# An antibody Fv against a Halobellus DUF7344 protein

The surface this antibody covers on the DUF7344 domain-containing protein from Halobellus is mostly helical, mixing exposed aromatic side chains with acidic and basic ones. All structures and outcomes here come from computation, and none has been measured.

Target: MVYSRNGADSSAERREDSEQLADDQLYQALASRTRRRLLFFLLDEKESTVETVATVLAGWNADETGSMSTAADRDKILLELSHNHLPRLEEAGLLSYDRQGGDLRIERLDPLLAALVSKSVDSERMPES

Starting Fv: VH: QVQLTESGPGLVAPSQSLSITCTVSGFSLTGYGVHWVRQPPGKGLEWLVVIRTSGKKYYNSALKSRLSISKDNSKSQVFLKMNSLQTDDTAMYYCARSLSFPYWGQGTTLTVSS VL: DIELTQSPATLSVTPGDSVSLSCRASQSVNGNLHWYQQKSHESPRLLIKYIIALDSGIPSRFSGSGSGTDFTLSINSVETEDFGMYFCQQDQSHPYTFGGGTKLEIK

Computed backbone of the complex, before any changes:
Amino acid sequence: MVYSRNGADSSAERREDSEQLADDQLYQALASRTRRRLLFFLLDEKESTVETVATVLAGWNADETGSMSTAADRDKILLELSHNHLPRLEEAGLLSYDRQGGDLRIERLDPLLAALVSKSVDSERMPES
Amino acid sequence: QVQLTESGPGLVAPSQSLSITCTVSGFSLTGYGVHWVRQPPGKGLEWLVVIRTSGKKYYNSALKSRLSISKDNSKSQVFLKMNSLQTDDTAMYYCARSLSFPYWGQGTTLTVSS
Amino acid sequence: DIELTQSPATLSVTPGDSVSLSCRASQSVNGNLHWYQQKSHESPRLLIKYIIALDSGIPSRFSGSGSGTDFTLSINSVETEDFGMYFCQQDQSHPYTFGGGTKLEIK
Repeated sequence: MVYSRNGADSSAERREDSEQLADDQLYQALASRTRRRLLFFLLDEKESTVETVATVLAGWNADETGSMSTAADRDKILLELSHNHLPRLEEAGLLSYDRQGGDLRIERLDPLLAALVSKSVDSERMPES
Repeated sequence: QVQLTESGPGLVAPSQSLSITCTVSGFSLTGYGVHWVRQPPGKGLEWLVVIRTSGKKYYNSALKSRLSISKDNSKSQVFLKMNSLQTDDTAMYYCARSLSFPYWGQGTTLTVSS
Repeated sequence: DIELTQSPATLSVTPGDSVSLSCRASQSVNGNLHWYQQKSHESPRLLIKYIIALDSGIPSRFSGSGSGTDFTLSINSVETEDFGMYFCQQDQSHPYTFGGGTKLEIK
């Protein structure tokens, strides 16, 4: 079969979603530093929880500023994840988010997307002193 | 500056137990997992175990019965223990930071010999 | 376990040659395929992550390609510092596994 892009073409509507995702939803999902870091973390972990991600991101922010991470910093990030970032990433088809348990699992990402996210986070971790 | 440093006993007799410590700096163990990988002399790399940020652990199934891993976030240390050592456990032991292993320690050599 | 098979085992070249190293996975790794260089008496060094992304500081003469189960590391115009071992590695599923390596040596 010559379905180069639609390997699982038992579901014709998936082609349209995939193309639209590459154009609009993908760019919107990647427009946030927080969402890029979240995706990068999950690429390795495969699954995690909202609480763990909030703690990791708070720690990464503290590392950048040379400051201490506080419970308030983590709680603020937790709210942003729950109300903004995770719904956006889920809608874009990039992860699964179980709101009741707080469980997160990365979806299969195109290798180009994974490479982009990885390089983006690497660039951010080259601090200017 | 990200750095990982392994320290261990060097020489151990067969049937004894090994303890190796990975001391990290330049990142927090609450933000990154740490993996252990070994390399027998002149041979390839073998992944052993990871301890993730949450403390969750995953083991190479072939070695699971002999391995344990733990960490102390406040001391920036990860501890690998291996029981029932045999001569074919002789290898260089590395720790490496998670997220595609961009940072490795120098490694510490373990020789298992009487 | 996902088995990674690298070929050739040894590749003898003259500086300036261009080469390709193969890595084949026993099942799909969903883009979670990375390449490392290891020189004598040194720790492994990450070269390429997620098939195509050069790690920071890696020369542009290195490139990666592939999909599904078949992956290639290419070095355009090999330099003397490039001689050593090259390993592919997957982190799609536990246990993480490495290929057996390809030795790149001077002809």

Numbering runs sequentially along each chain. Binder residues carry HC (heavy chain) or LC (light chain), and residues without a prefix belong to the target.

At the start, the HC loops reach F40, D44, E45, V56 and W60. The LC meets K46, R108 and the helix running from P111 to D122.

## HC G31->L, HC R52->Y and LC N30->Y

If these mutations are made, the Fv is predicted to bind better. HC G31 offers W60 only a backbone hydrogen bond, whereas leucine packs against V56, G59 and W60. HC Y52 gives up the arginine's salt bridges to D44 and E45 but still lies against E45, and LC Y30 rests on R108 without the former hydrogen bond.

Added nonpolar contact may outweigh the lost polar bonds, though no single mutation can be credited. All three carry forward.

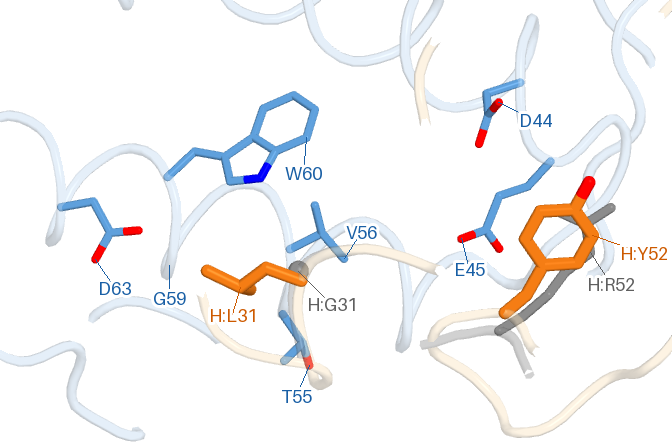
HC G31->L and HC R52->Y near D44, E45, V56 and W60, with old side chains gray, new ones orange and target residues blue. Throughout, dashed lines are the polar contacts of just the one model drawn; the description keeps to bonds found in a majority of the models.

## HC S98->R

Introduced into the best design so far, HC S98->R produces essentially no change in predicted binding. The serine only grazes D44, while arginine forms a salt bridge with it and hydrogen-bonds to the F40 backbone. However, neighboring HC L99 loses its hold on both residues, so the gains and losses may cancel. The serine stays.

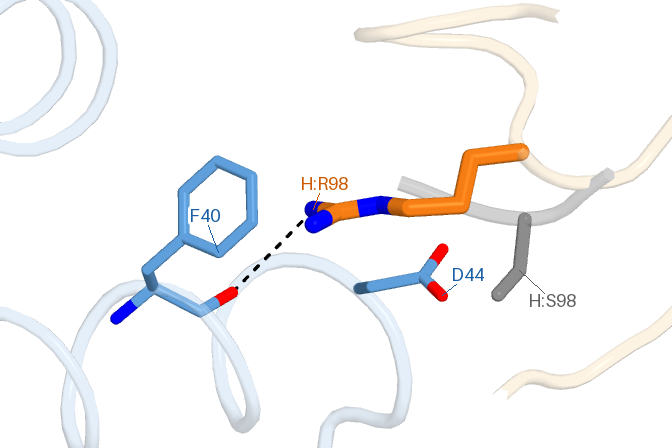
HC S98->R with F40 and D44.

## HC T53->Y

Relative to the best design so far, HC T53->Y greatly weakens the predicted association. Threonine hydrogen-bonds to E45 through both backbone and side chain. With tyrosine, the complex cannot be modelled reliably, so there are no new contacts to interpret. A rigid ring may fit poorly here, and the mutation is dropped.

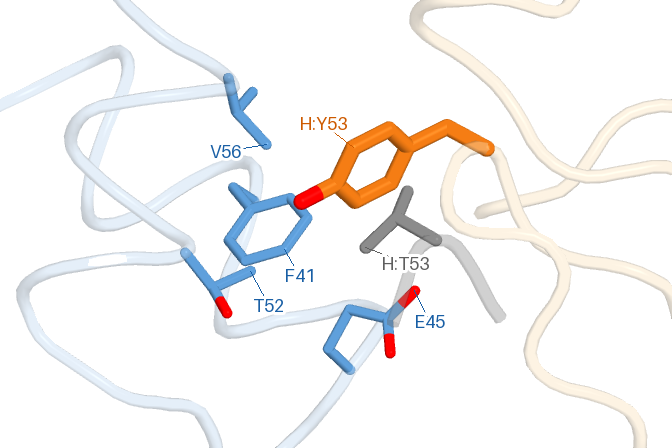
HC T53->Y with F41, E45, T52 and V56.

## LC Q92->E

LC Q92->E is expected to improve binding. Glutamine merely brushes K46, whereas the similarly sized glutamate forms a salt bridge with R108. Negative charge appears to suit this basic patch, even though LC S67 loses a contact with Y3. The glutamate is kept.

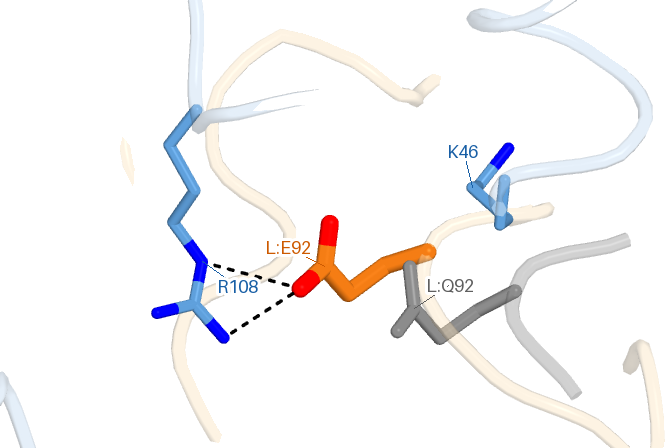
LC Q92->E with K46 and R108.

## LC G31->D

If LC G31 becomes aspartate, the Fv is predicted to bind far worse. Glycine sits at the edge of P111, and aspartate presses against P111 and A114. Neither can pair with a carboxylate, so the likely cost is burying a charge against nonpolar surface. The glycine remains.

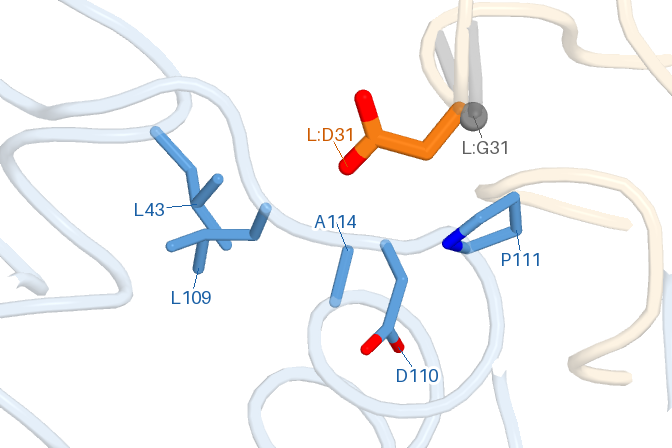
LC G31->D near P111 and A114, with the old binder laid onto the new pose.

## HC T30->I

In the best design so far, HC T30->I produces a gain in predicted binding. Threonine skims V56, isoleucine skims both T55 and V56, and HC T53 picks up packing against F41. These modest changes only partly explain the result, but the isoleucine carries forward.

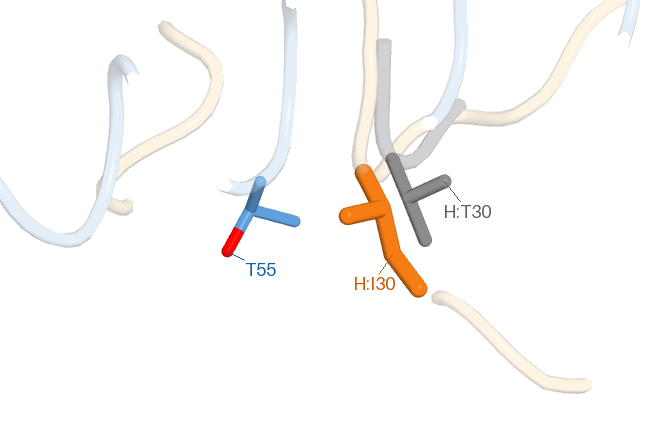
HC T30->I with T55.

## HC L31->F, HC S100->D and LC Y50->W

Together, these mutations leave the predicted association about where it was. The pose shifts, and HC F31 keeps W60 while exchanging V56 and G59 for D63. HC position 100 goes from grazing D44 to hydrogen-bonding with S118. LC W50 holds on to L43, A114 and A115, swapping S118 for P111.

HC T53 also loses a hydrogen bond to E45. Contacts seem to be traded rather than added, and the set is not adopted.

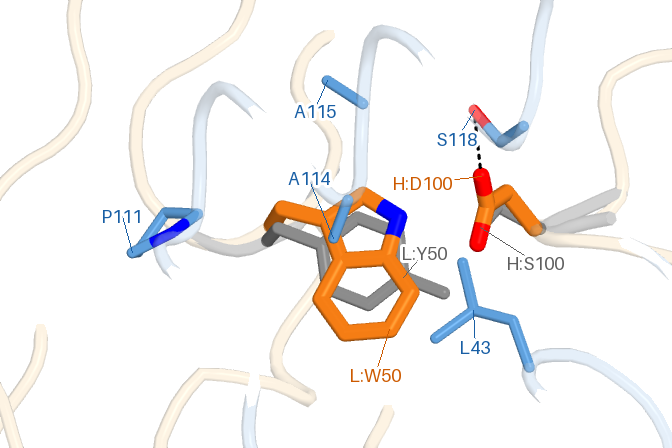
LC Y50->W and HC S100->D near L43, P111, A114, A115 and S118, with the old binder laid onto the new pose.

## HC S98->D

HC S98->D is expected to weaken binding sharply. Where serine lightly meets D44, aspartate pushes a second negative charge against it. The pose shifts, pulling HC L31 off V56 and G59, and HC Y32 off W60. Repulsion is a plausible cause, since arginine was tolerated here. The variant is set aside.

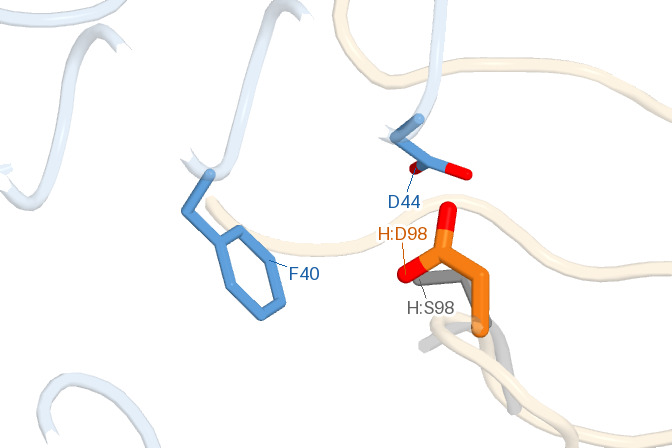
HC S98->D near F40 and D44, with the old binder laid onto the new pose.

## HC T53->R, HC S100->T, LC I51->V and LC L54->W

With these four mutations, the Fv is predicted to bind better. HC T53 touches F41 and hydrogen-bonds to E45. Arginine stretches across F41 and V56 and forms salt bridges with both D44 and E45, matching a patch that is part nonpolar and part acidic.

The other three new residues make no lasting target contact, which costs a backbone hydrogen bond to K119 and light touches on D44 and P111. The pose shifts too, moving HC Y32 from W60 to F40 and D122. The arginine is the likeliest contributor, but it is not tested alone. All four are kept.

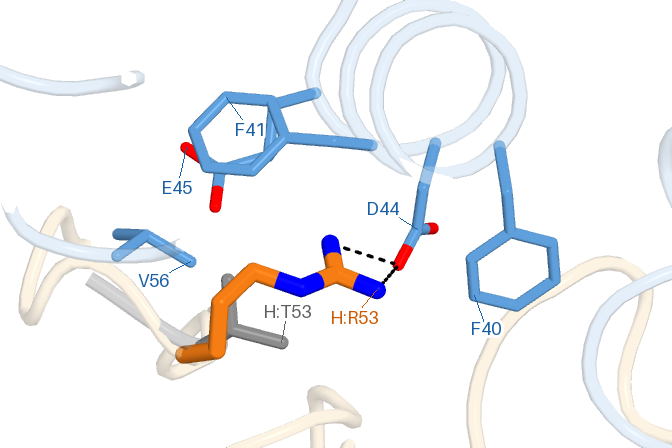
HC T53->R near F41, D44, E45 and V56, with the old binder laid onto the new pose.

## HC S98->D in the shifted pose

Introduced into the updated design, HC S98->D produces a loss in predicted binding. The serine now hydrogen-bonds to D44, and aspartate replaces that bond with a close approach of like charges. The same explanation fits both backgrounds, and serine is retained.

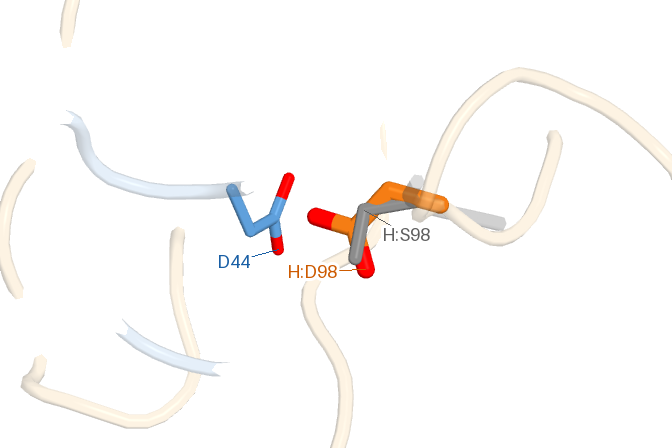
HC S98->D with D44.

## LC D91->T

Relative to the best design so far, LC D91->T weakens the modelled association. Both residues hydrogen-bond to K46 through their backbone, so the contacts do not explain the difference. Aspartate may add a longer-range attraction to the lysine, and it stays.

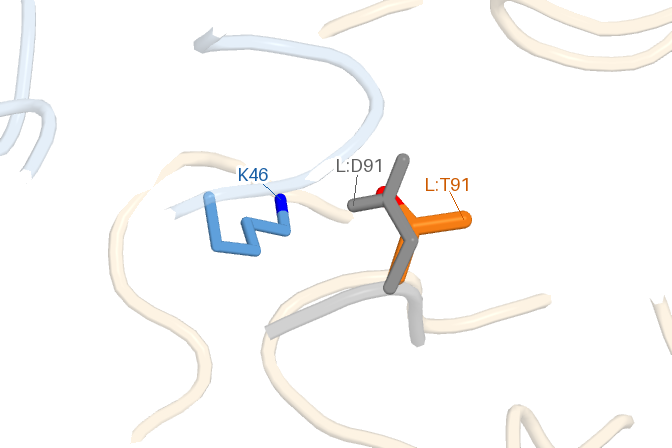
LC D91->T with K46.

## HC G26->E, HC R53->W, HC S54->F and LC S28->T

This combination is expected to weaken binding severely. HC W53 keeps none of the arginine's packing or salt bridges. HC F54 reaches T55 but gives up the serine's contact with F41 and its hydrogen bonds to E45. HC E26 only just reaches R125, and LC position 28 stays clear of the target.

A new salt bridge from HC K56 to E45 apparently cannot make up for the losses around the acidic pair. None of the mutations is kept.

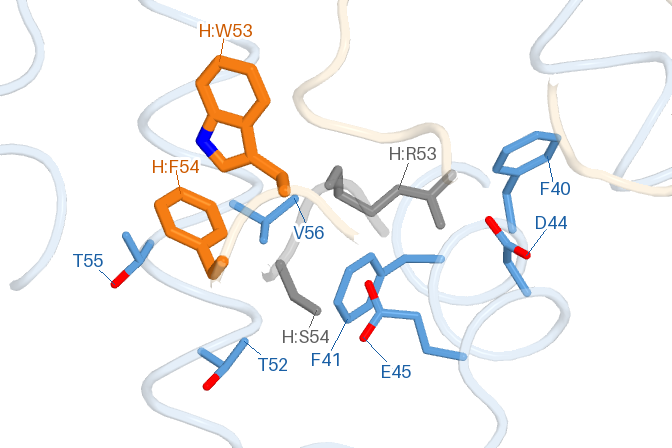
HC R53->W and HC S54->F near F41, D44, E45 and T55.

## HC I30->T, HC R53->S, HC T100->V and LC A53->L

If these mutations are made, the Fv is predicted to bind much worse. HC S53 is short and neutral, skimming F41 and E45 with no salt bridges. HC T30 trades packing on D63 for hydrogen bonds to W60 and D63, while HC position 100 remains out of contact. LC position 53 moves from grazing A115 to packing against P111 and L112.

HC L99 and LC K49 also let go of S118, so the missing arginine may be only part of the cost. The best design so far stands.

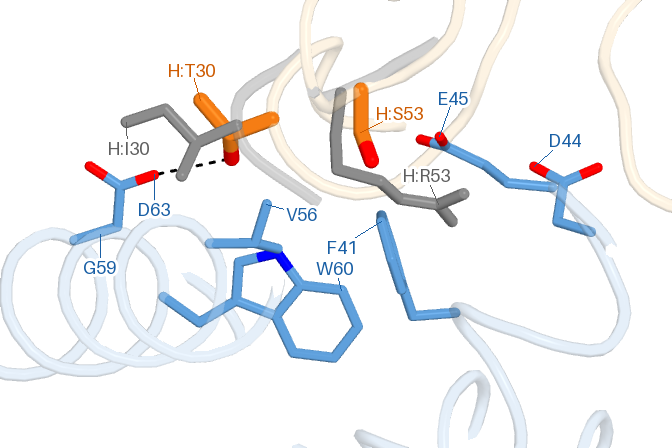
HC R53->S and HC I30->T near F41, D44, E45, W60 and D63.

## HC F27->Y, HC Y32->R, HC G33->K and HC Y52->R

Introduced together, these mutations produce a large loss in predicted binding. The Fv adopts a different pose, in which HC K33 forms salt bridges with D44 and E45, HC R52 forms one with E45, and HC Y27 newly touches D63.

Gone are the tyrosine contacts from HC position 32 to F40 and D122, and from HC position 52 to D44. Extra positive charge seems a poor substitute for that fit, and the variant is dropped.

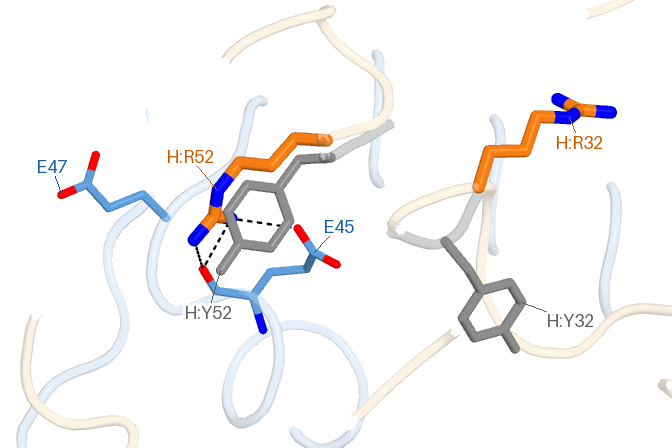
HC Y52->R and HC Y32->R with E45 and E47, with the old binder laid onto the new pose.

## HC L31->Y, HC Y52->N, HC R53->M and LC A53->M

Compared with the best design so far, this set weakens the predicted association. HC Y31 keeps W60 and adds hydrogen bonds to D63 and R125, while LC M53 spreads from A115 onto P111 and L112. HC M53 packs against F40, F41, D44 and W60 but cannot form salt bridges, and HC N52 holds E45 while losing D44.

As the pose shifts, HC S98 also loses its hydrogen bond to D44. A looser grip on the acidic pair may outweigh the added packing, and these mutations are left out.

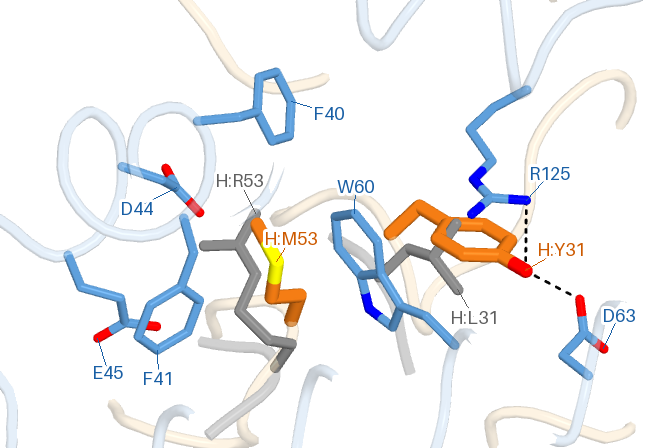
HC R53->M and HC L31->Y near F40, F41, D44, W60, D63 and R125.

## What this target wants from a binder

The best design overall carries HC T30->I, G31->L, R52->Y, T53->R and S100->T, plus LC N30->Y, I51->V, L54->W and Q92->E. It is predicted to bind far better than the starting Fv, with a confidently modelled interface.

Final Fv: VH: QVQLTESGPGLVAPSQSLSITCTVSGFSLILYGVHWVRQPPGKGLEWLVVIYRSGKKYYNSALKSRLSISKDNSKSQVFLKMNSLQTDDTAMYYCARSLTFPYWGQGTTLTVSS VL: DIELTQSPATLSVTPGDSVSLSCRASQSVYGNLHWYQQKSHESPRLLIKYVIAWDSGIPSRFSGSGSGTDFTLSINSVETEDFGMYFCQQDESHPYTFGGGTKLEIK

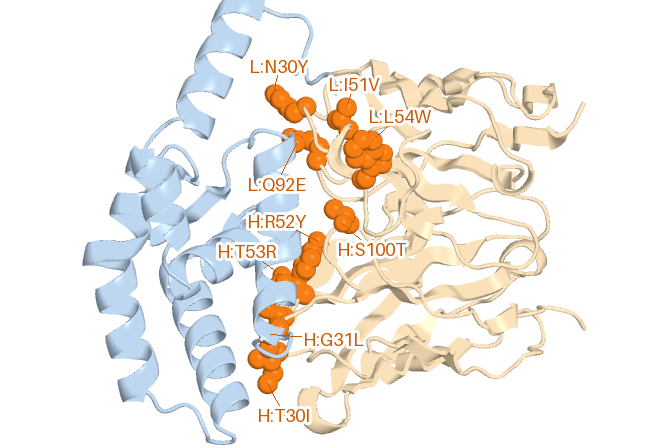
The whole final complex, with the target pale blue, the binder pale orange and side chains that differ from the start shown as orange spheres.

The predictions favor a close fit around D44 and E45. HC R53 supplies reach and positive charge, HC Y52 an aromatic face, and HC S54 and HC S98 small hydrogen-bonding groups. Around them, nonpolar or aromatic side chains suit the surface: HC I30 against D63, HC L31 on W60, and HC Y32 and HC L99 on F40. HC R97 pairs with D122.

On the LC side, the predictions favor acids at positions 91 and 92, near K46 and R108, with LC Y30 lying on R108. LC K49, LC Y50 and LC I52 cover the helix that begins at P111.

They disfavor aspartate at HC position 98 or LC position 31, and tyrosine at HC position 53. Every variant that replaces HC R53 or HC Y52 also fares worse, although each includes other mutations.